Target: DUF7674 domain-containing protein from Cytophagales.

Target sequence: MDSKILKTLKEWLPDLIATDSTKSEYEHLKHLAEYCRYPFVKEDQAKAEQIFKIISLLYASGTLHDRNAIENEFLSVLAMDEAPSSLKMHLKAFPEKLKAAYLKTILEN

Starting nanobody, numbered sequentially along the chain: QVQLVESGGGLVQVGGSLRLSCVVSGSSIKGSIIGWYRQAPGKRREMVADILGPGLADYAGSVKGRFTISRDNAKKTSYLQMNNVKPEDTGVYYCRLLNGNDYWGQGTQVTVSS

Predicted complex (target, then binder):
């Protein structure tokens, strides 16, 4: 059974996440984060912003479980081993609600 | 060619209501984020609201509880219902379509007067 996160990702990012995918929400969050790492975030800023806004909407409307999944599987993976310039590009593309969570993630790692 | 056309702007009294519309042509809006932004004189353009779907909308703190964003995918239209308007709501309101590409409308003027 698909979680709220997985249902939303399948419906609104069908070019990146197949509607018949059997992978978990955690696997998909991780893969989206890997997709949005440098250099993609520079090469396709509009697409990166689209993905970040979808994640931000899920984060803002989510349960504690949803917020933890996004923090652990998306934000942490996105930040991993990124140069300061790449982190700045992510922050520039992020909606405000997601920026605070990302900064916390960067500082705690 | 994708085009976004805003309408419904105008003069509205403080505490009044106004409904803005954004019609998209040249593309489906399914799978897209639709946003409303505004720019007041001398200020930078700011996000007002974003919508993906039912229960998946976000608002600037200054408009939360007063404005409601909605969308009708069949009509390729987004609406911004502005209630209990304040003088600080005065500005040009822009529709944005974000679908992997970034499209903007020309804007519609909203003026709140006492």
């Amino acid at each position: 059974m698909d979680s709220k996160i997985l249902k939303t990702l399948k419906e609104w990012l069908p070019d990146l996440i197949a509607t018949d995918s059997t992978k978990s929400e955690y696997e998909h969050l991780k893969h989206l984060a890997e997709y949005c790492r440098y250099p993609f975030v520079k090469e396709d800023q509009a697409k990166a912003e689209q993905i970040f806004k979808i994640i931000s909407l899920l984060y803002a409307s989510g349960t504690l479980h949803d917020r933890n999944a996004i923090e652990n599987e998306f934000l942490s993976v996105l930040a991993m081993d990124e140069a300061p310039s790449s982190l700045k590009m992510h922050l520039k593309a992020f909606p405000e609600k997601l920026k605070a969570a990302y900064l916390k993630t960067i500082l705690e790692n | 060619q994708v085009q976004l056309v805003e309408s419904g702007g105008g003069l509205v009294q403080v505490g009044g209501s106004l409904r803005l519309s954004c019609v998209v042509s040249g593309s489906s809006i399914k799978g897209s984020i639709i946003g409303w932004y505004r720019q007041a004189p001398g200020k930078r353009r700011e996000m007002v609201a974003d919508i993906l779907g039912p229960g998946l909308a976000d608002y600037a703190g200054s408009v939360k509880g007063r404005f409601t964003i909605s969308r009708d995918n069949a009509k390729k239209t987004s609406y911004l219902q502005m209630n209990n308007v304040k003088p600080e709501d005065t500005g040009v309101y822009y529709c944005r379509l974000l679908n992997g590409n970034d499209y903007w409308g020309q804007g519609t003027q909203v003026t709140v007067s006492s």

All structures and binding outcomes here are computed, not measured.

## Mutant 1

D50E changes the binder's CDR2 aspartate, which salt-bridges target K53, and G100D replaces a CDR3 glycine whose backbone hydrogen-bonds to target Q50. The pair likely makes a looser binder than the starting design, which remains the current lead. No reliable pose emerges. Glutamate keeps the charge, but its extra length may spoil the fit against K53.

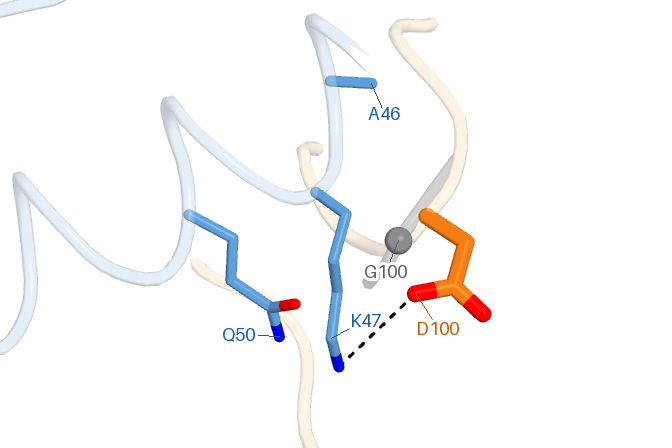
G100D near target A46, K47 and Q50, with the old residue gray, the new one orange and the target blue. In every panel, a dashed line is a polar contact in that particular model; the text follows the consensus of the predictions, so the two can differ.

## Mutant 2

K30Y, G53N and D58Y come next. Binder K30 has no steady contact, G53 grazes target W12, and D58 salt-bridges target K97. Modelled binding drops sharply, and the pose is uncertain. Losing the charge pair with K97 is a plausible cause, though no edit is isolated.

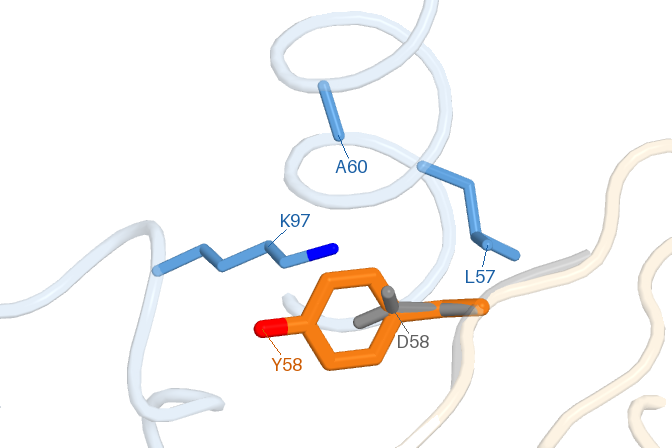
D58Y overlaid on the earlier pose, near target L57, A60 and K97.

## Mutant 3

This mutant combines K30S and G31T in CDR1 with N99G in CDR3. K30 is free of steady contacts, G31 brushes target W12 and Q50, and N99 brushes Q50. Predicted affinity improves, and all three edits enter the current lead. S30 now grazes W12, T31 adds a light touch on target E11, and G99 stays by Q50. Such faint contacts do not explain the gain.

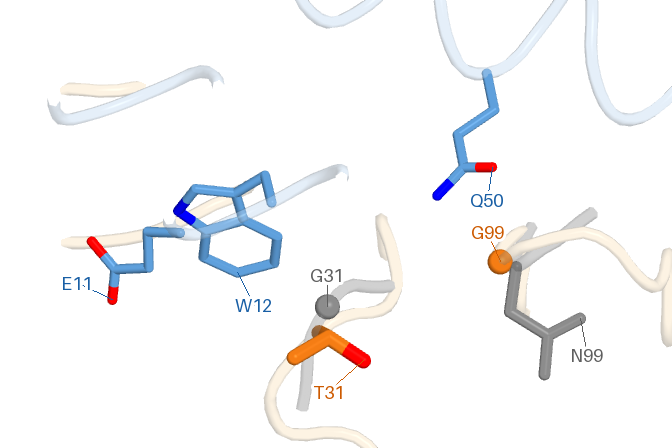
G31T and N99G beside target E11, W12 and Q50.

## Mutant 4

D50Q, L56Y and A57N all fall in CDR2. D50 pairs with target K53, binder L56 and A57 skim target L57, and L56 also skims target S61. The edits likely make a much looser binder than the current lead, with no dependable pose. Neutral glutamine cannot keep the salt bridge, which may account for part of the loss.

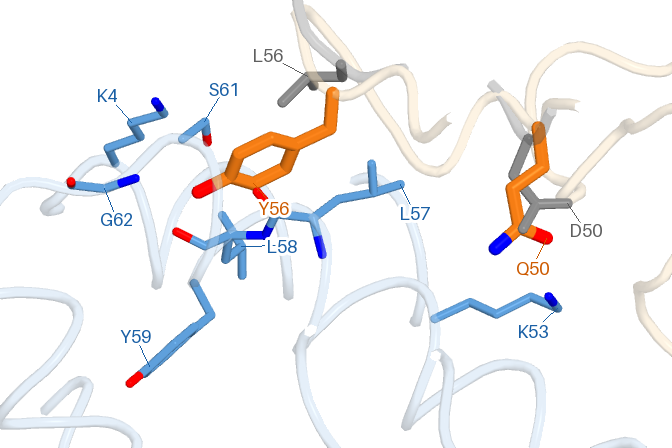
L56Y and D50Q overlaid on the earlier pose, near target K53, L57, L58 and S61.

## Mutant 5

The edits are L52R, L56V and G99W. Binder L52, in CDR2, packs against target W12, I54 and L57, while L56 lightly touches target L57 and S61, and G99 target Q50. Modelled binding falls steeply, and the binder cannot be placed with confidence. A long, charged arginine probably suits that hydrophobic patch poorly.

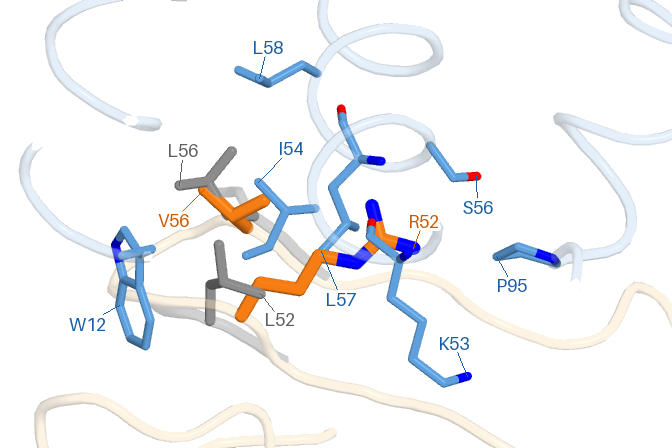
L52R and L56V overlaid on the earlier pose, near target W12, I54, L57 and L58.

## Mutant 6

S30N, T31S and G100D replace lightly engaged residues: S30 by target W12, T31 by target E11, W12 and Q50, and G100 by target D44, A46, K47 and Q50. Predicted affinity declines. N30 still grazes W12, S31 hydrogen-bonds to the E11 backbone, and D100 salt-bridges K47. However, D100 also sits near target D15, and that repulsion may offset the new bonds.

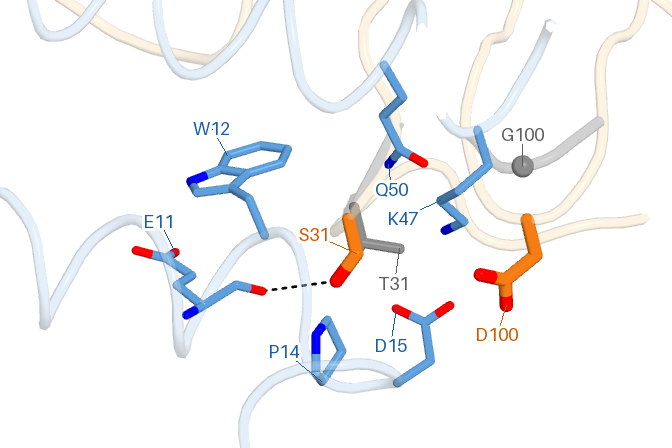
T31S and G100D among target E11, W12, D15, K47 and Q50.

## Mutant 7

S30D, L52G and G99S are combined. S30 and G99 only brush target W12 and Q50 respectively, whereas L52 rests on target W12, I54 and L57. This likely gives a far looser binder, and no trustworthy pose results. Glycine has no side chain to cover the hydrophobic patch, the most obvious suspect.

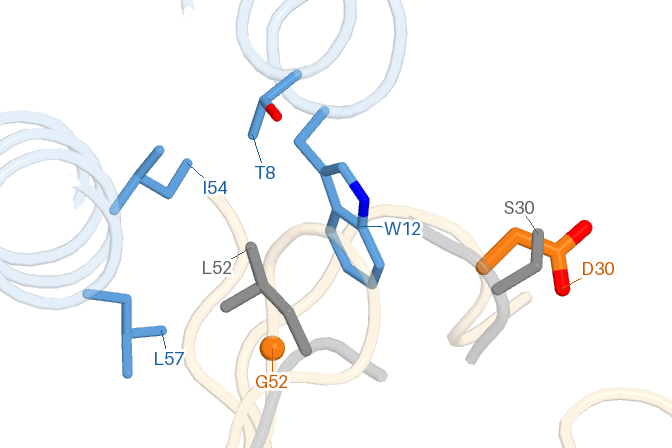
L52G and S30D near target T8, W12, I54 and L57.

## Mutant 8

S30R and T31G alter the light CDR1 contacts around target W12, and G100S replaces the glycine skimming target D44, A46, K47 and Q50. Modelled binding drops. R30 still grazes W12, G31 loses the touch on target E11, and S100 finds no steady partner. Removing threonine may cost a little surface contact, but the contacts offer no firm explanation.

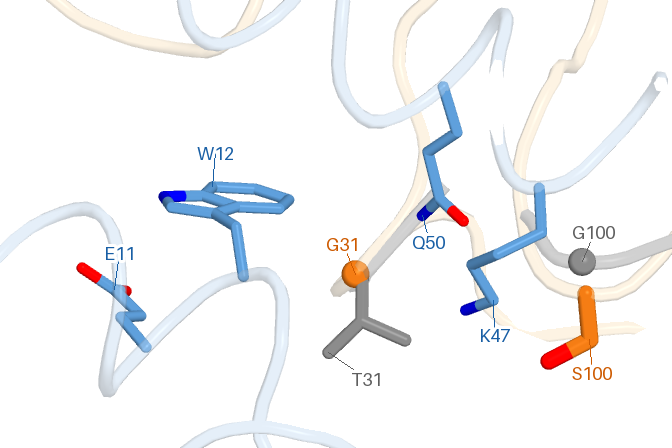
T31G and G100S near target E11, W12, K47 and Q50.

## Mutant 9

L98F, G99N and G100R rework CDR3. L98 packs against target A46, E49, Q50 and K53, while both glycines make only glancing contacts. Predicted affinity is lower than the current lead's.

F98 keeps the same partners, and N99 brushes Q50. R100 salt-bridges target D44 but lies against the like-charged target K47. Elsewhere, binder G55, L56 and D58 gain contacts with target S61, K4 and A60, while binder I33 and D50 lose packing on Q50 and K53. The bulkier loop may shift the binder into a poorer fit.

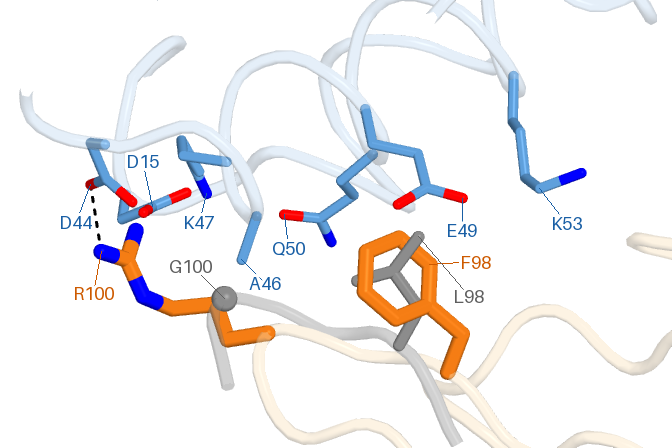
L98F and G100R beside target D44, A46, K47, E49, Q50 and K53.

## Mutant 10

L52I and L98F change the leucine on target W12, I54 and L57 and the one on target A46, E49, Q50 and K53. They likely loosen binding greatly, leaving the pose unresolved. F98 was compatible with a pose in mutant 9, so suspicion falls on isoleucine, which is hydrophobic but branches closer to the backbone than leucine.

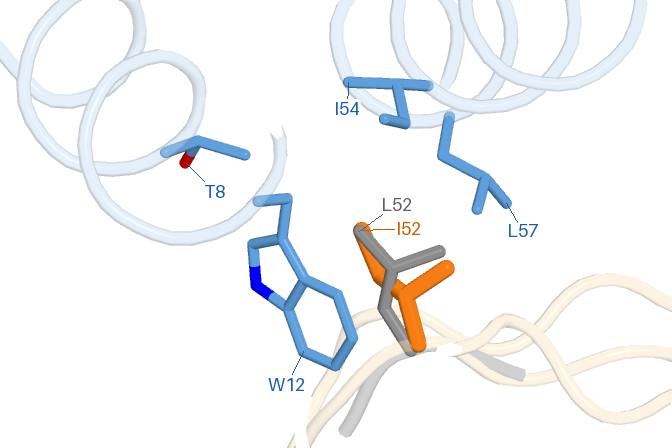
L52I against target T8, W12, I54 and L57.

## Mutant 11

I33T, L52E and L98E swap three hydrophobic packing residues for polar ones. I33, in CDR1, lies on target Q50 and K53, L52 on the patch around target W12, and L98 on target A46, E49, Q50 and K53. Modelled binding drops heavily, without a credible pose. Burying glutamates is probably costly, and E98 could also repel E49.

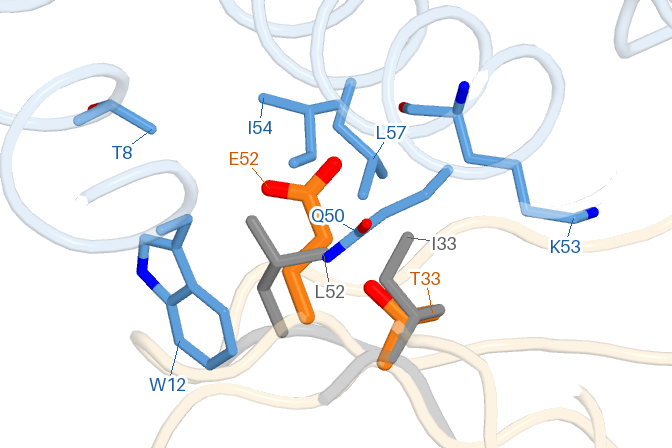
L52E and I33T overlaid on the earlier pose, near target W12, Q50, K53, I54 and L57.

## Mutant 12

D50Q and D58E change the aspartates that salt-bridge target K53 and K97 respectively. Predicted affinity suffers a large loss, and the placement is uncertain. One edit removes a charge and the other extends its reach, so either could disrupt a pairing. Both mutants carrying D50Q fare badly, which suggests the charge at 50 matters.

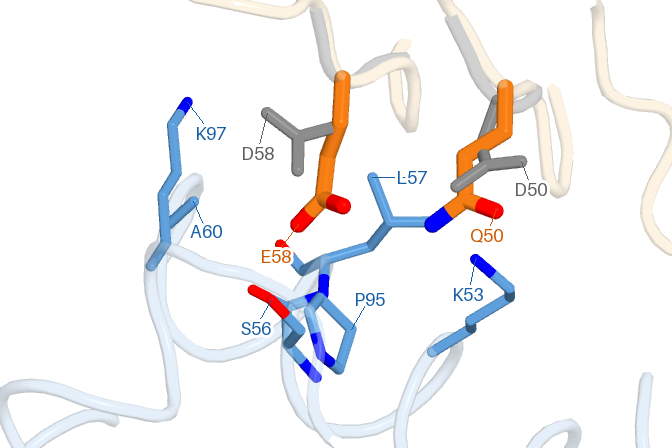
D58E and D50Q overlaid on the earlier pose, near target K53, L57, A60 and K97.

## Mutant 13

L98I changes the leucine packed on target A46, E49, Q50 and K53, and G99K replaces its neighbor, which grazes Q50. The result is likely a much looser binder, with no settled pose. Isoleucine may fit the site poorly, or lysine may crowd the loop and bring positive charge toward the target's lysines.

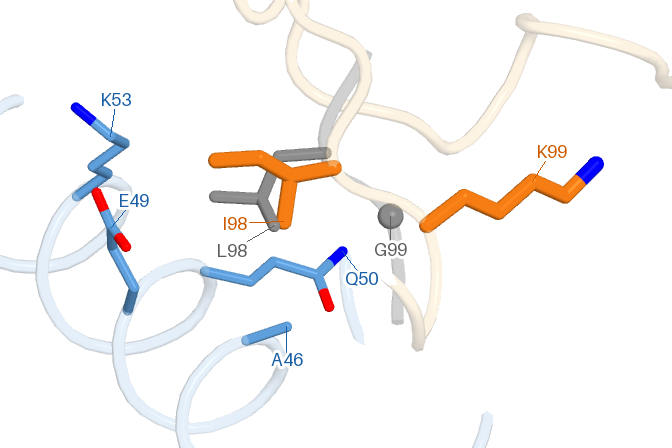
L98I and G99K near target A46, E49, Q50 and K53.

## Mutant 14

I33V shortens the side chain packed on target Q50 and K53, and G53N replaces a binder glycine that currently has no steady contact. Modelled binding rises, and both edits join the current lead. V33 packs on K53 alone, N53 brushes target W12, and binder T31 gains packing on target P14. The smaller valine may let CDR1 settle closer, though neither edit is tested alone. G53N also appeared in mutant 2, so that loss more likely came from its companions.

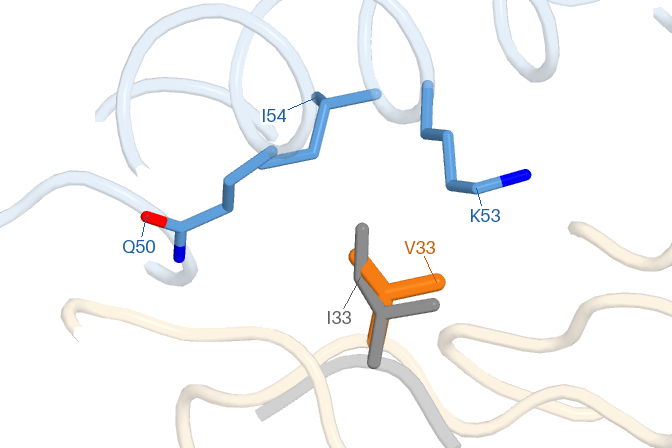
I33V beside target Q50, K53 and I54.

## Mutant 15

L52R returns, this time with N101Y. L52 covers target W12, I54 and L57, and N101, in CDR3, just reaches target A46. Predicted affinity falls far below the current lead's, and no convincing pose appears. A second large loss with arginine, alongside a different edit, points again to a mismatch with the hydrophobic patch.

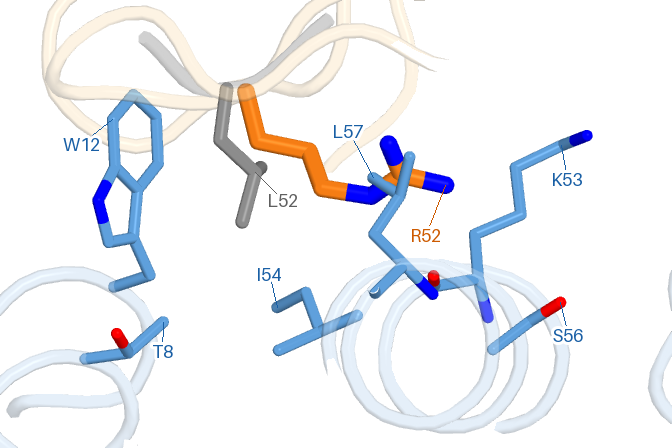
L52R overlaid on the earlier pose, near target W12, K53, I54 and L57.

## Mutant 16

The edits are I34M, G55D and G100S. I34 has no steady target contact, G55 grazes target S61, and G100 skims target D44, A46 and Q50. Together they likely make a tighter binder, which becomes the current lead. M34 stays off the target, D55 still grazes S61, and S100 hydrogen-bonds to target K47. A neutral hydroxyl can engage K47 without repelling nearby acids. Yet serine made no such bond in mutant 8, so any benefit seems to depend on the surrounding residues.

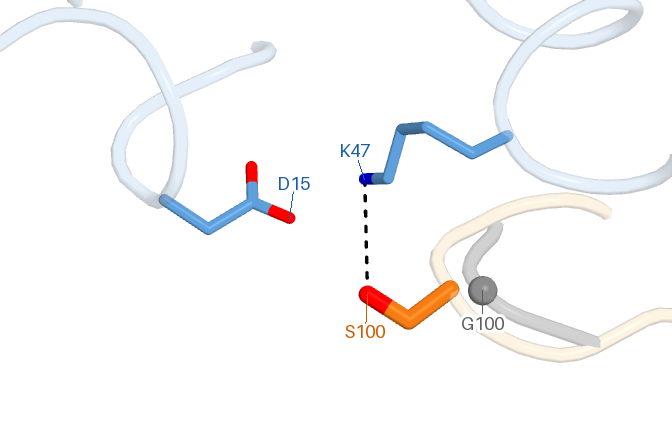
G100S near target D15 and K47.

## Mutant 17

L52F, Y59P and S100H are combined. L52 packs on target W12, I54 and L57, binder Y59 brushes target K97, and S100 hydrogen-bonds to target K47. Modelled binding drops sharply, with no reliable pose. Phenylalanine may be too bulky, proline may distort the strand next to binder D58, and histidine may lose the K47 bond.

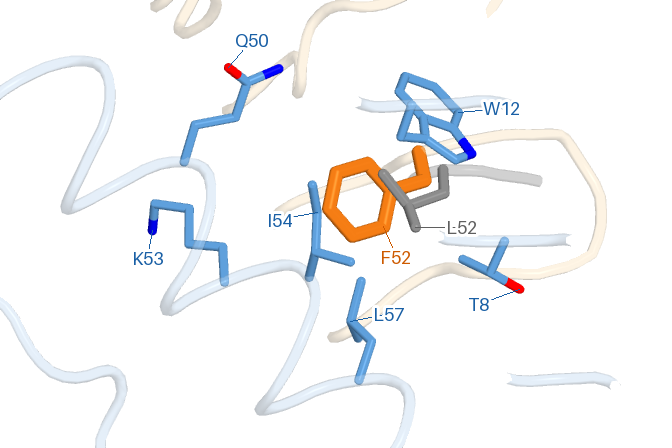
L52F among target W12, Q50, K53, I54 and L57.

## Final design

The best design overall is mutant 16, carrying K30S, G31T, I33V, I34M, G53N, G55D, N99G and G100S. It has a confidently modelled interface and is predicted to bind far better than the start.

Final sequence: QVQLVESGGGLVQVGGSLRLSCVVSGSSISTSVMGWYRQAPGKRREMVADILNPDLADYAGSVKGRFTISRDNAKKTSYLQMNNVKPEDTGVYYCRLLGSNDYWGQGTQVTVSS

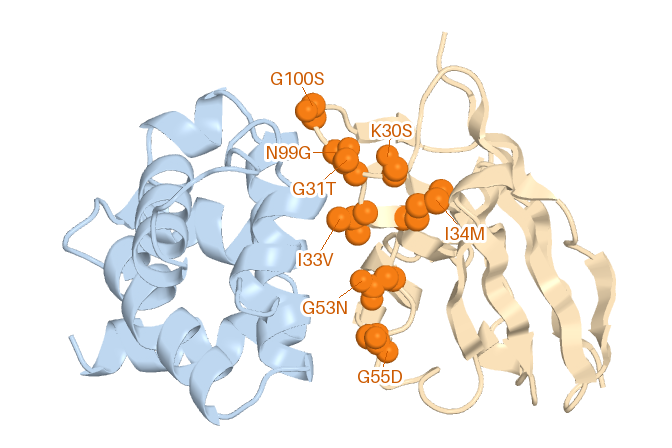
The final complex, with the target pale blue, the binder pale orange and the side chains changed from the start as orange spheres.

## What the target wants

The predictions favor leucine at binder position 52, against target W12, I54 and L57. Every mutant replacing it does far worse, even with isoleucine or phenylalanine, although each carries other edits. Binder L56 extends the packing to target L57 and L58, and framework R71 rests on W12. Leucine is also favored at 98, against target A46, E49, Q50 and K53.

The target's lysines appear to want short acidic partners: binder D50 for K53 and D58 for K97. Binder V33 packs on K53 and Y37 hydrogen-bonds to it, while binder R96 salt-bridges target E49.

At the edges, the predictions favor small residues: T31 packing on target P14 with a backbone hydrogen bond to target Q50, glycine at 99, and serine at 100 reaching target K47. They argue against reshaping the two key leucines, neutralizing or lengthening the two key aspartates, and placing a charge at 100, where target D15, D44 and K47 offer either sign a repelling neighbor as well as a partner.